# A minibinder for a Paenibacillus cofactor biosynthesis protein

Our target is a dinitrogenase iron-molybdenum cofactor biosynthesis domain-containing protein from Paenibacillus: MRIAFASIDGRHIDGHFGLCTAFSIFELKGGRYRWLESRSVAERQDEAEHDCRMETRVQLIGDCTLLFVCSIGGEAEKRLRQEGIMTLKTESEAEIIPQLDRLLSLMKGDAPLWLLQALRRADKNK

We start from this 66-residue binder: SKAAQEKVRRQLRSFMELVFPVDTSLTVEAVEWYRDRELAAAPEELHPTVREEYKEWIAEVKRRNQ

Modelled complex:
Amino acid sequence: MRIAFASIDGRHIDGHFGLCTAFSIFELKGGRYRWLESRSVAERQDEAEHDCRMETRVQLIGDCTLLFVCSIGGEAEKRLRQEGIMTLKTESEAEIIPQLDRLLSLMKGDAPLWLLQALRRADKNK
Amino acid sequence: SKAAQEKVRRQLRSFMELVFPVDTSLTVEAVEWYRDRELAAAPEELHPTVREEYKEWIAEVKRRNQ
């Protein structure tokens, strides 16, 4: 199960979804988390359409189940829900690792069935 | 069964307690989305319990947003 964090420094959650320039991607698997990669937003010079910024970011994290950001507009949040992505809004400068620890604890026993099923599918491998 | 209903109630309340205090701009639409995904995953015999828990969560969101 993959989790995206809006983060420039890879340590803190520090962005508005529509303005962030990077996402830090983590994987939850086998009762553990690990960092996978940082994904940079490629801004095009011919951005004549403002909705392209939203779609670029949605596509960039389309393989994730969860997104942590500081803020997000209602249209973007609805668009992410259409892709099956849950959004969690945190305080500014919240640290990534504590959020992963809390999420991992939830997933071990007291998570909703749809999240537990998403985790089990990610653990089914080879 | 009663044990399965109690387990689902505990799971959903723990999830609510994770999300509700953190996401101060949580909307009814977002909670309805969580409900619908849970219903799709849950056996039919648990659907009344799931609906009951999410009905209470929706009421809390409406109260906070007033």
């Amino acid at each position: 199960m993959r989790i995206a964090f809006a983060s420039i420094d890879g340590r803190h959650i520090d962005g508005h979804f529509g303005l962030c320039t990077a996402f830090s991607i983590f994987e939850l698997k086998g009762g553990r988390y690990r960092w996978l990669e940082s994904r940079s937003v490629a801004e095009r010079q011919d951005e004549a359409e403002h909705d392209c910024r939203m779609e670029t970011r949605v596509q960039l994290i389309g393989d994730c189940t969860l997104l942590f950001v500081c803020s997000i507009g209602g249209e973007a949040e609805k668009r992410l829900r259409q892709e099956g992505i849950m959004t969690l809004k945190t305080e500014s400068e919240a640290e990534i690792i504590p959020q992963l620890d809390r999420l991992l604890s939830l997933m071990k026993g007291d998570a909703p069935l749809w999240l537990l099923q998403a985790l089990r599918r990610a653990d089914k491998n080879k | 069964s009663k044990a399965a209903q109690e387990k689902v109630r505990r799971q959903l309340r723990s999830f609510m307690e994770l999300v509700f205090p953190v996401d101060t701009s949580l909307t009814v639409e977002a909670v309805e989305w969580y409900r619908d995904r849970e219903l799709a995953a849950a056996p039919e015999e648990l659907h009344p319990t799931v609906r009951e828990e999410y009905k209470e969560w929706i009421a809390e969101v409406k109260r906070r947003n007033q």

Nothing here comes from the bench: the structures and their consequences for binding are all computed.

The site has a strand running from Met86 through Lys89, flanked by helices bearing Glu77, Arg81, Arg102 and Leu106. A loop from Asp110 to Pro112 leads into a greasy stretch including Leu113, Trp114 and Leu115. The binder meets this surface with its first two helices and the loop between them.

As we go, residues numbered up to 66 are the binder's, and higher numbers are the target's. We compare each mutant with the parent, meaning the best design so far.

## The helices facing Met86 and Trp114

We begin with Phe15→Gln, in the first helix, where the phenyl ring rests against the target's Met86, Pro112 and Leu115. If we introduce this substitution, the prediction is that binding will weaken. The mutant has no reliable pose to inspect, but a polar amide is probably a poor stand-in for a ring among three nonpolar neighbours.

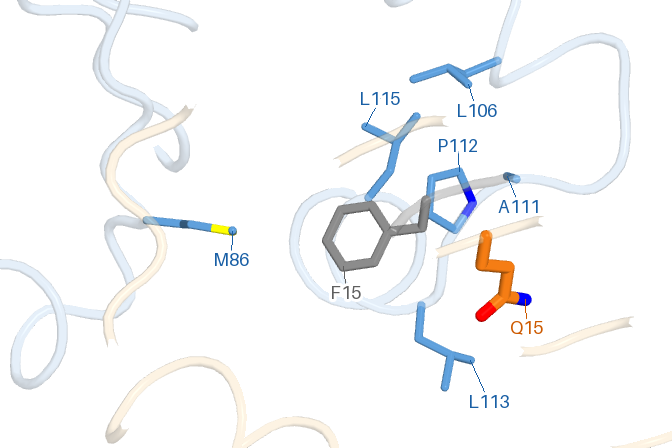
Phe15→Gln near Met86, Pro112 and Leu115, with the old side chain gray, the new one orange and target residues blue. These views use one predicted model apiece and draw its polar contacts as dashes; the text follows the consensus of the predictions, so the two can differ.

Next, the second helix is changed by Trp33→Tyr and Glu38→Phe together. Trp33 touches Arg81, Gly84, Met86 and Trp114 and hydrogen-bonds to the Arg81 backbone. Glu38 lies against Pro112 and Leu113, bonding to the latter's backbone. What follows for modelled binding is impairment, with no dependable placement. Tyrosine covers less surface than tryptophan, and phenylalanine's ring cannot make glutamate's hydrogen bond, so either could be responsible.

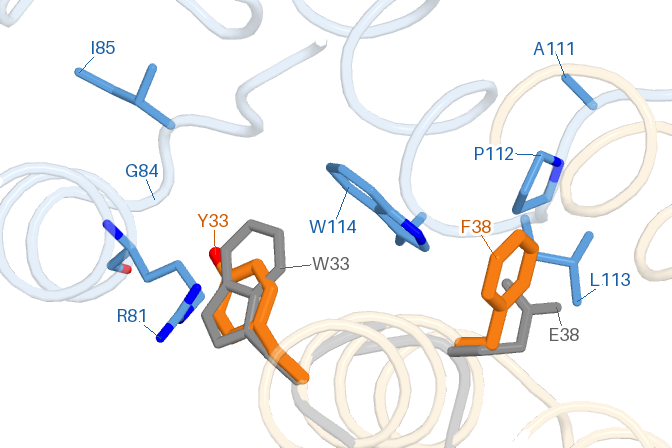
Trp33→Tyr and Glu38→Phe, overlaid on the parent's pose, with Arg81, Gly84, Leu113 and Trp114.

Now take Phe15→Pro with Ala41→Ile. Phe15 we have met; Ala41, in the second helix, nestles against Leu113 and Trp114 while its backbone bonds to Gln117. What this pair produces is weaker predicted binding and an uncertain pose. Proline removes the ring and may distort the helix, while isoleucine may be too bulky, but we cannot separate the two.

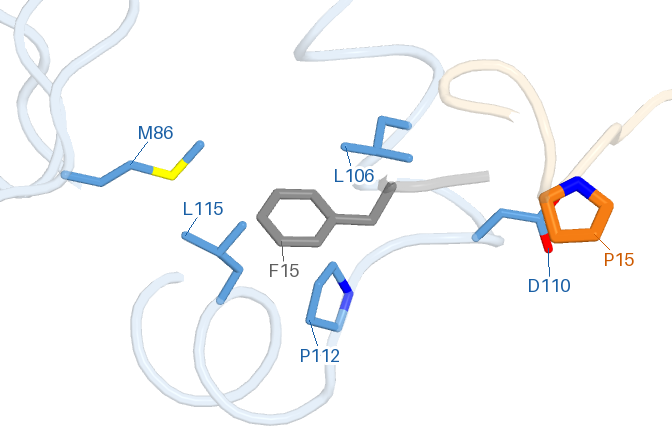
Phe15→Pro, overlaid on the parent's pose, near Met86, Pro112 and Leu115.

Glu38→Asp keeps the charge but shortens the side chain that reaches Pro112 and Leu113. It is expected to lower affinity for the target. The model settles on no clear arrangement; plausibly, the shorter carboxylate falls short of the Leu113 backbone.

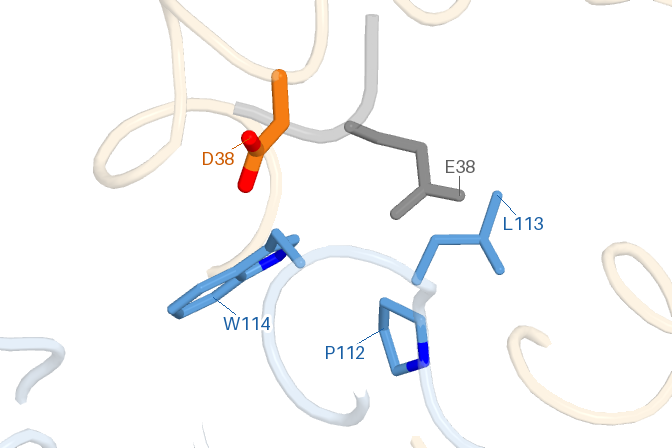
Glu38→Asp, overlaid on the parent's pose, beside Pro112, Leu113 and Trp114.

Its neighbour Arg37 leans on Trp114 and hydrogen-bonds to the Gly84 backbone. If we introduce Arg37→Gln, binding is predicted to improve, and this mutant becomes the parent. Glutamine keeps the Trp114 contact and gives up Gly84. Elsewhere, Gln11 gains a bond to the Ala111 backbone, the backbones of Thr24 and Ser25 bond to Lys89, and Asp23 is no longer close to the like-charged Glu77. Perhaps a smaller polar residue lets the whole binder seat better.

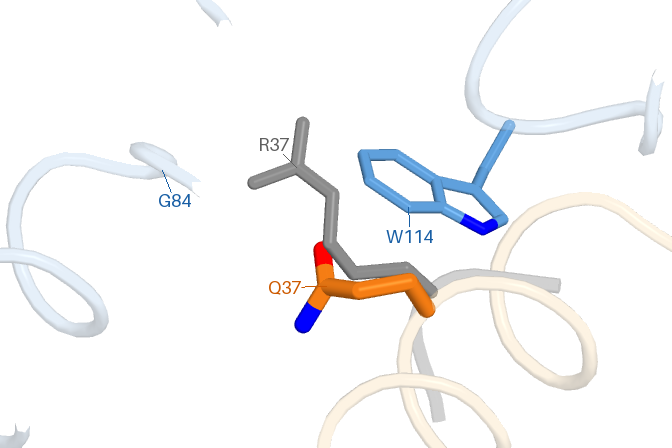
Arg37→Gln with the target's Gly84 and Trp114.

We stay at this position, where glutamine now rests on Trp114, and change the binder by Gln37→Leu. What follows is a large predicted impairment, without a trustworthy pose. Leucine might seem a natural partner for an indole, but its branched shape or lack of polarity apparently suits this spot less than either glutamine or arginine.

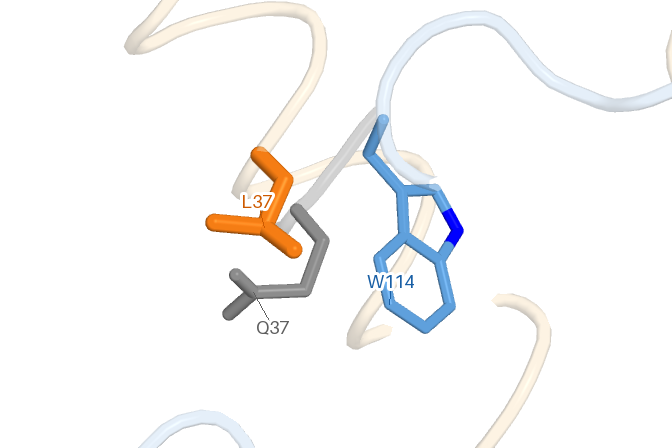
Gln37→Leu, overlaid on the parent's pose, next to Trp114.

## Along the Lys89 strand and the Asp110 loop

In the binder's loop, Asp23 lies against Leu88 and Lys89. What Asp23→Asn produces is much weaker modelled binding, and the pose becomes unreliable. The shape hardly changes, so I suspect the lost charge: aspartate can attract Lys89, with which it forms a salt bridge in the starting design.

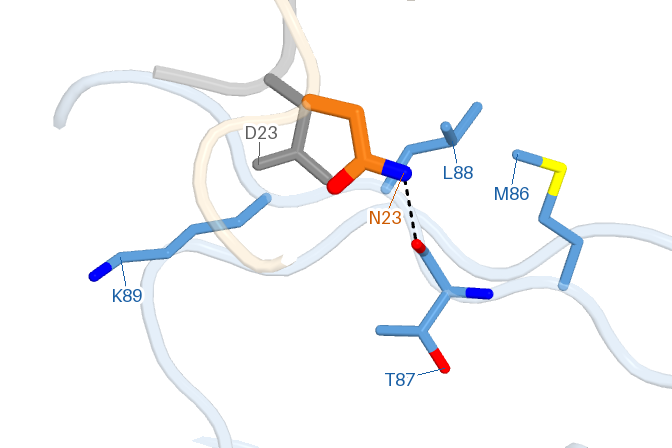
Asp23→Asn beside the strand from Met86 to Lys89.

Back in the first helix, Gln11 touches Asp110 and Ala111 and bonds to the Ala111 backbone. Gln11→Glu is expected to lower affinity sharply. We get no convincing complex, but chemistry offers an interpretation: glutamate lacks the amide's hydrogen-bond donor and brings a negative charge near Asp110.

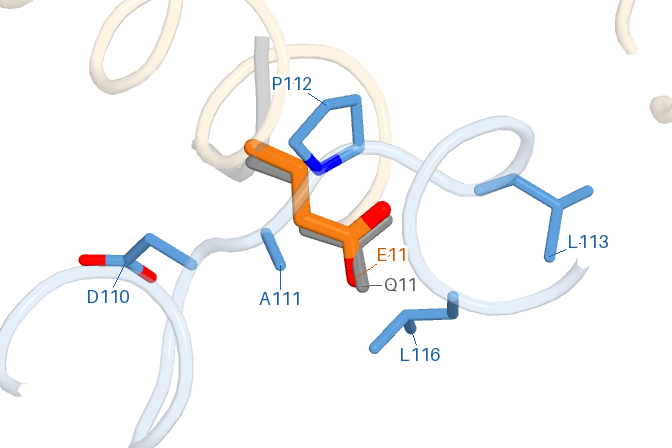
Gln11→Glu near Asp110, Ala111 and Pro112.

Consider Phe15→Tyr together with Tyr34→Gln. In this parent Phe15 contacts Met86, Pro112, Trp114 and Leu115, while Tyr34, from the second helix, also covers Met86. If we introduce both, predicted binding weakens greatly, and the binder's position is left in doubt. Burying a hydroxyl could be costly, as could removing a ring from Met86; this mutant cannot tell us which.

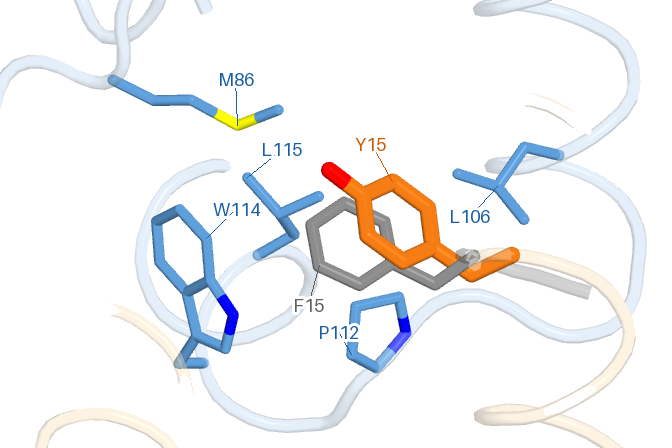
Phe15→Tyr, overlaid on the parent's pose, among Met86, Pro112, Trp114 and Leu115.

The loop residue Leu26 makes no lasting contact with the target. We change the binder by Leu26→Lys, and what follows is impairment of predicted binding. Yet lysine forms a salt bridge with Glu77 and bonds to the Thr87 backbone, and Glu29 pairs with Lys78. The price may lie in the loop: the backbone bonds from Thr24 and Ser25 to Lys89 disappear, and Asp23 again approaches Glu77.

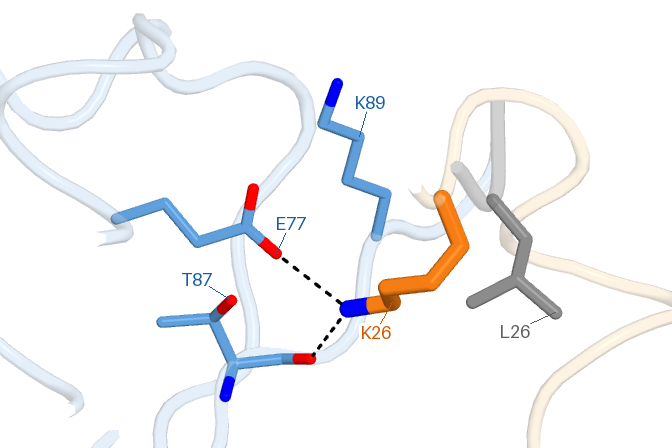
Leu26→Lys with Glu77, Thr87 and Lys89.

What about Leu26→Tyr, putting a ring at that same unengaged position? What it produces is far weaker computed binding, with no secure pose. Since both replacements fare worse, leucine may help shape the loop, though contacts with the target cannot establish that.

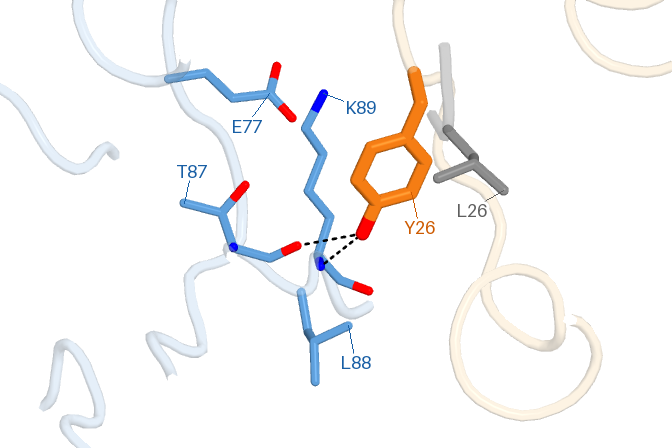
Leu26→Tyr near Glu77, Thr87, Leu88 and Lys89.

## Around Leu113, Thr90 and Arg102

In the current parent, Glu38 touches Leu113 and Trp114 and hydrogen-bonds to both their backbones. Glu38→Asn is expected to reduce affinity severely, and the model cannot place the mutant with confidence. Asparagine gives up both length and charge, which probably makes it a poor partner for the backbone NH groups at the start of this target helix.

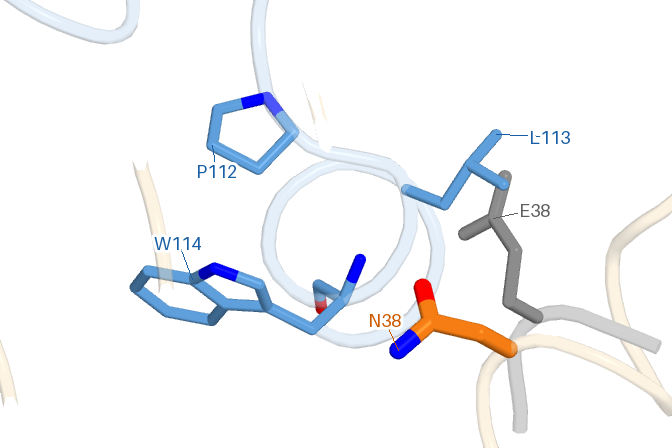
Glu38→Asn beside Pro112, Leu113 and Trp114.

Thr24, in the loop, makes a backbone-to-backbone hydrogen bond with Lys89. If we introduce Thr24→Lys, modelled binding improves greatly, and we carry this substitution forward. Lysine preserves that bond and adds contact with Thr90, although the Ser25 bond to Lys89 drops out. Its long chain may supply useful packing, and the acidic Glu91 nearby could favor its charge, but no salt bridge appears.

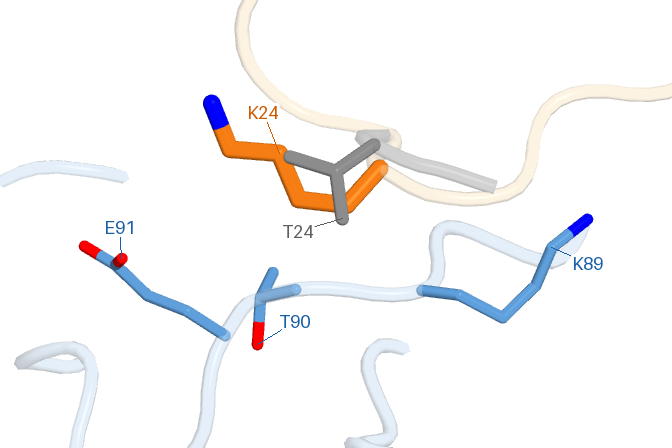
Thr24→Lys along Lys89, Thr90 and Glu91.

Leu18, in the first helix, sits against Arg102, Leu103 and Leu106. The binder is changed by Leu18→Phe, and the computed result is essentially no net effect, so we keep the parent. The ring retains those neighbours and reaches Leu88, while Val22 meets Phe68 and Ser25 regains its bond. This patch seems to accept a larger hydrophobic residue without rewarding it.

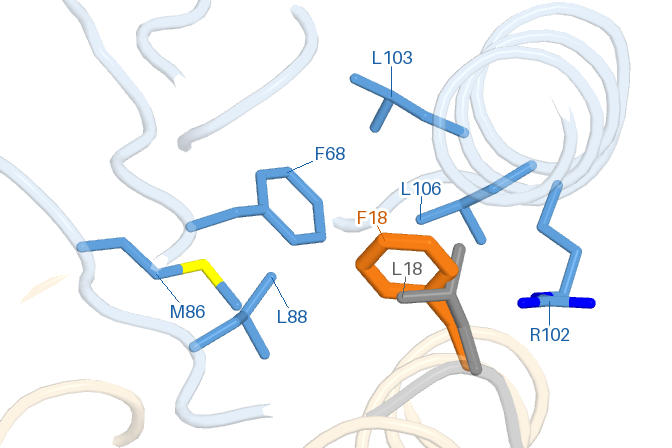
Leu18→Phe among Leu88, Arg102, Leu103 and Leu106.

Now we combine Pro21→Leu in the first helix with Glu53→Phe in the third. Neither original residue consistently touches the target. What they produce is tighter predicted binding, and both enter the parent. Leu21 rests on Arg102, while Phe53 still makes no persistent contact. Val22 also meets Phe68, and the backbones of Ser25 and Ala41 bond to Lys89 and Gln117, respectively. Better packing or a more regular first helix could explain the gain, but Phe53 might act through the fold, so neither substitution gets sole credit.

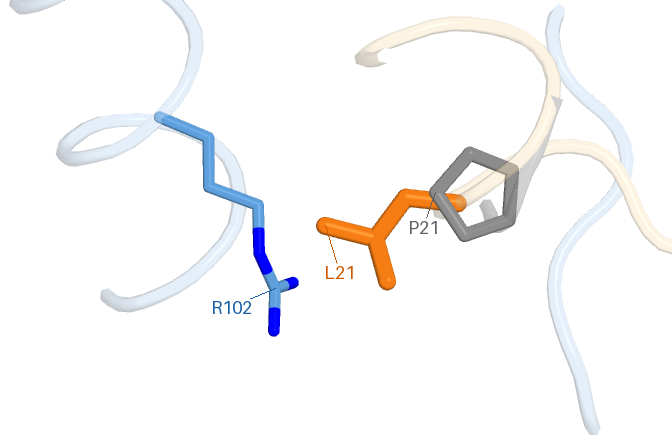
Pro21→Leu beside the target's Arg102.

## The second helix, from Arg81 to Gln117

Trp33 spans Arg81, Gly84, Met86 and Trp114 in this parent. Trp33→Asn is expected to lower affinity a great deal. Asparagine touches and hydrogen-bonds to Arg81 but abandons the other three. Phe15 shifts from Met86 to Trp114, and Asp23 loses its Leu88 contact and Lys89 salt bridge. New bonds from Asp23 and Tyr34 to the strand's backbone apparently cannot replace the indole's broad coverage.

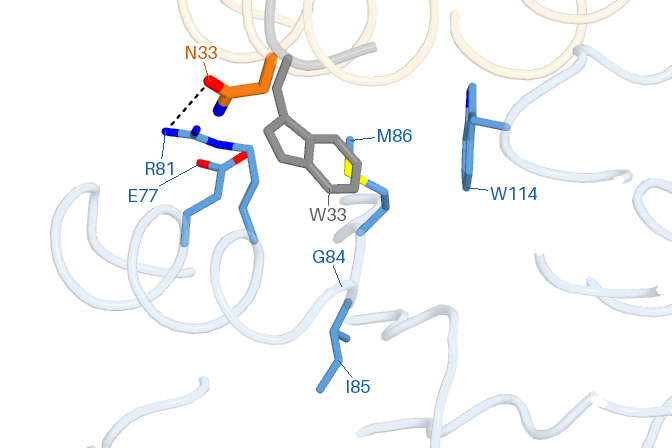
Trp33→Asn with Arg81, Gly84, Met86 and Trp114.

Glu38 now contacts Pro112, Leu113 and Trp114, bonding to the Leu113 backbone. If we introduce Glu38→Gln, preserving length but removing charge, binding is predicted to weaken. Glutamine keeps only the Trp114 contact, and Ala41 loses its bond to Gln117, although Phe15 gains Trp114 and Leu18 gains Leu103. Taken with the aspartate result, this suggests that the position needs both reach and a carboxylate.

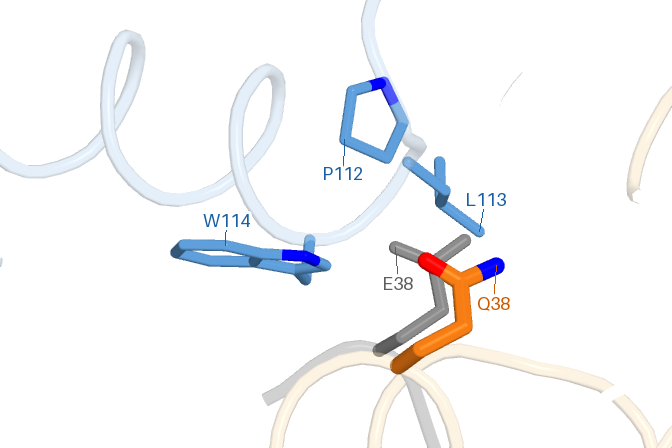
Glu38→Gln beside Pro112, Leu113 and Trp114.

We also change the binder by Asp23→Gly and Ala41→Lys. Asp23 touches Leu88 and forms a salt bridge with Lys89; Ala41 fits against Leu113 and Trp114, its backbone bonded to Gln117. What follows is a large predicted impairment and an unresolved pose. Glycine removes the charge and may loosen the loop, while lysine may crowd its neighbours; either or both could matter.

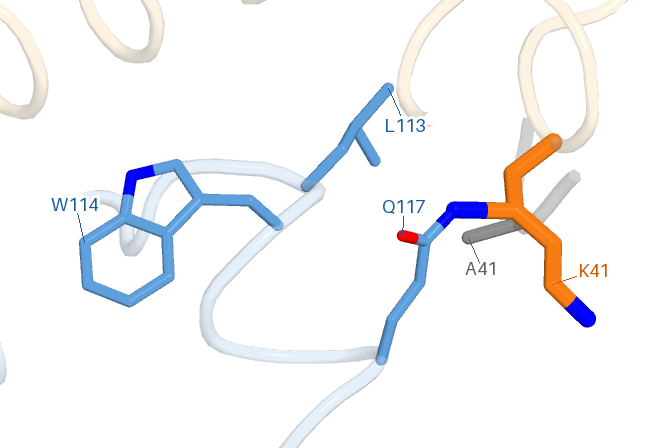
Ala41→Lys near Leu113, Trp114 and Gln117.

## What this target asks of a binder

The best design overall carries Pro21→Leu, Thr24→Lys, Arg37→Gln and Glu53→Phe. Its modelled interface is confident, and it is predicted to bind far better than the starting design.

Here is its sequence: SKAAQEKVRRQLRSFMELVFLVDKSLTVEAVEWYRDQELAAAPEELHPTVREFYKEWIAEVKRRNQ

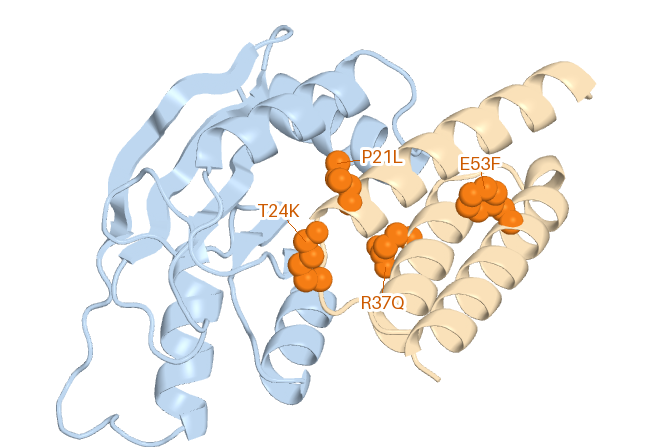
The whole final complex, with the target pale blue, the binder pale orange and side chains that differ from the start as orange spheres.

The predictions favor a nonpolar centre, with the binder's Phe15 and Trp33 covering the target's Met86 and its neighbours. Position 18 accepts leucine or phenylalanine. Tyr34 and the small Ala41 are reasonable to retain, though neither is changed alone here. Leu21 offers packing against Arg102, with its benefit inseparable from that of Phe53.

Around that centre, they favor specific polar side chains: glutamine at 11 beside Asp110 and Ala111, glutamine at 37 against Trp114, and glutamate at 38 reaching the Leu113 backbone. The loop does best with aspartate at 23 near Lys89, lysine at 24 along Thr90 and Glu91, and leucine at 26.

They argue against replacing the central rings with small polar groups, adding an acid beside Asp110, putting leucine at 37, neutralizing Asp23, and shortening or neutralizing Glu38. They also caution against gaining a salt bridge at the expense of the loop's backbone bonds to Lys89.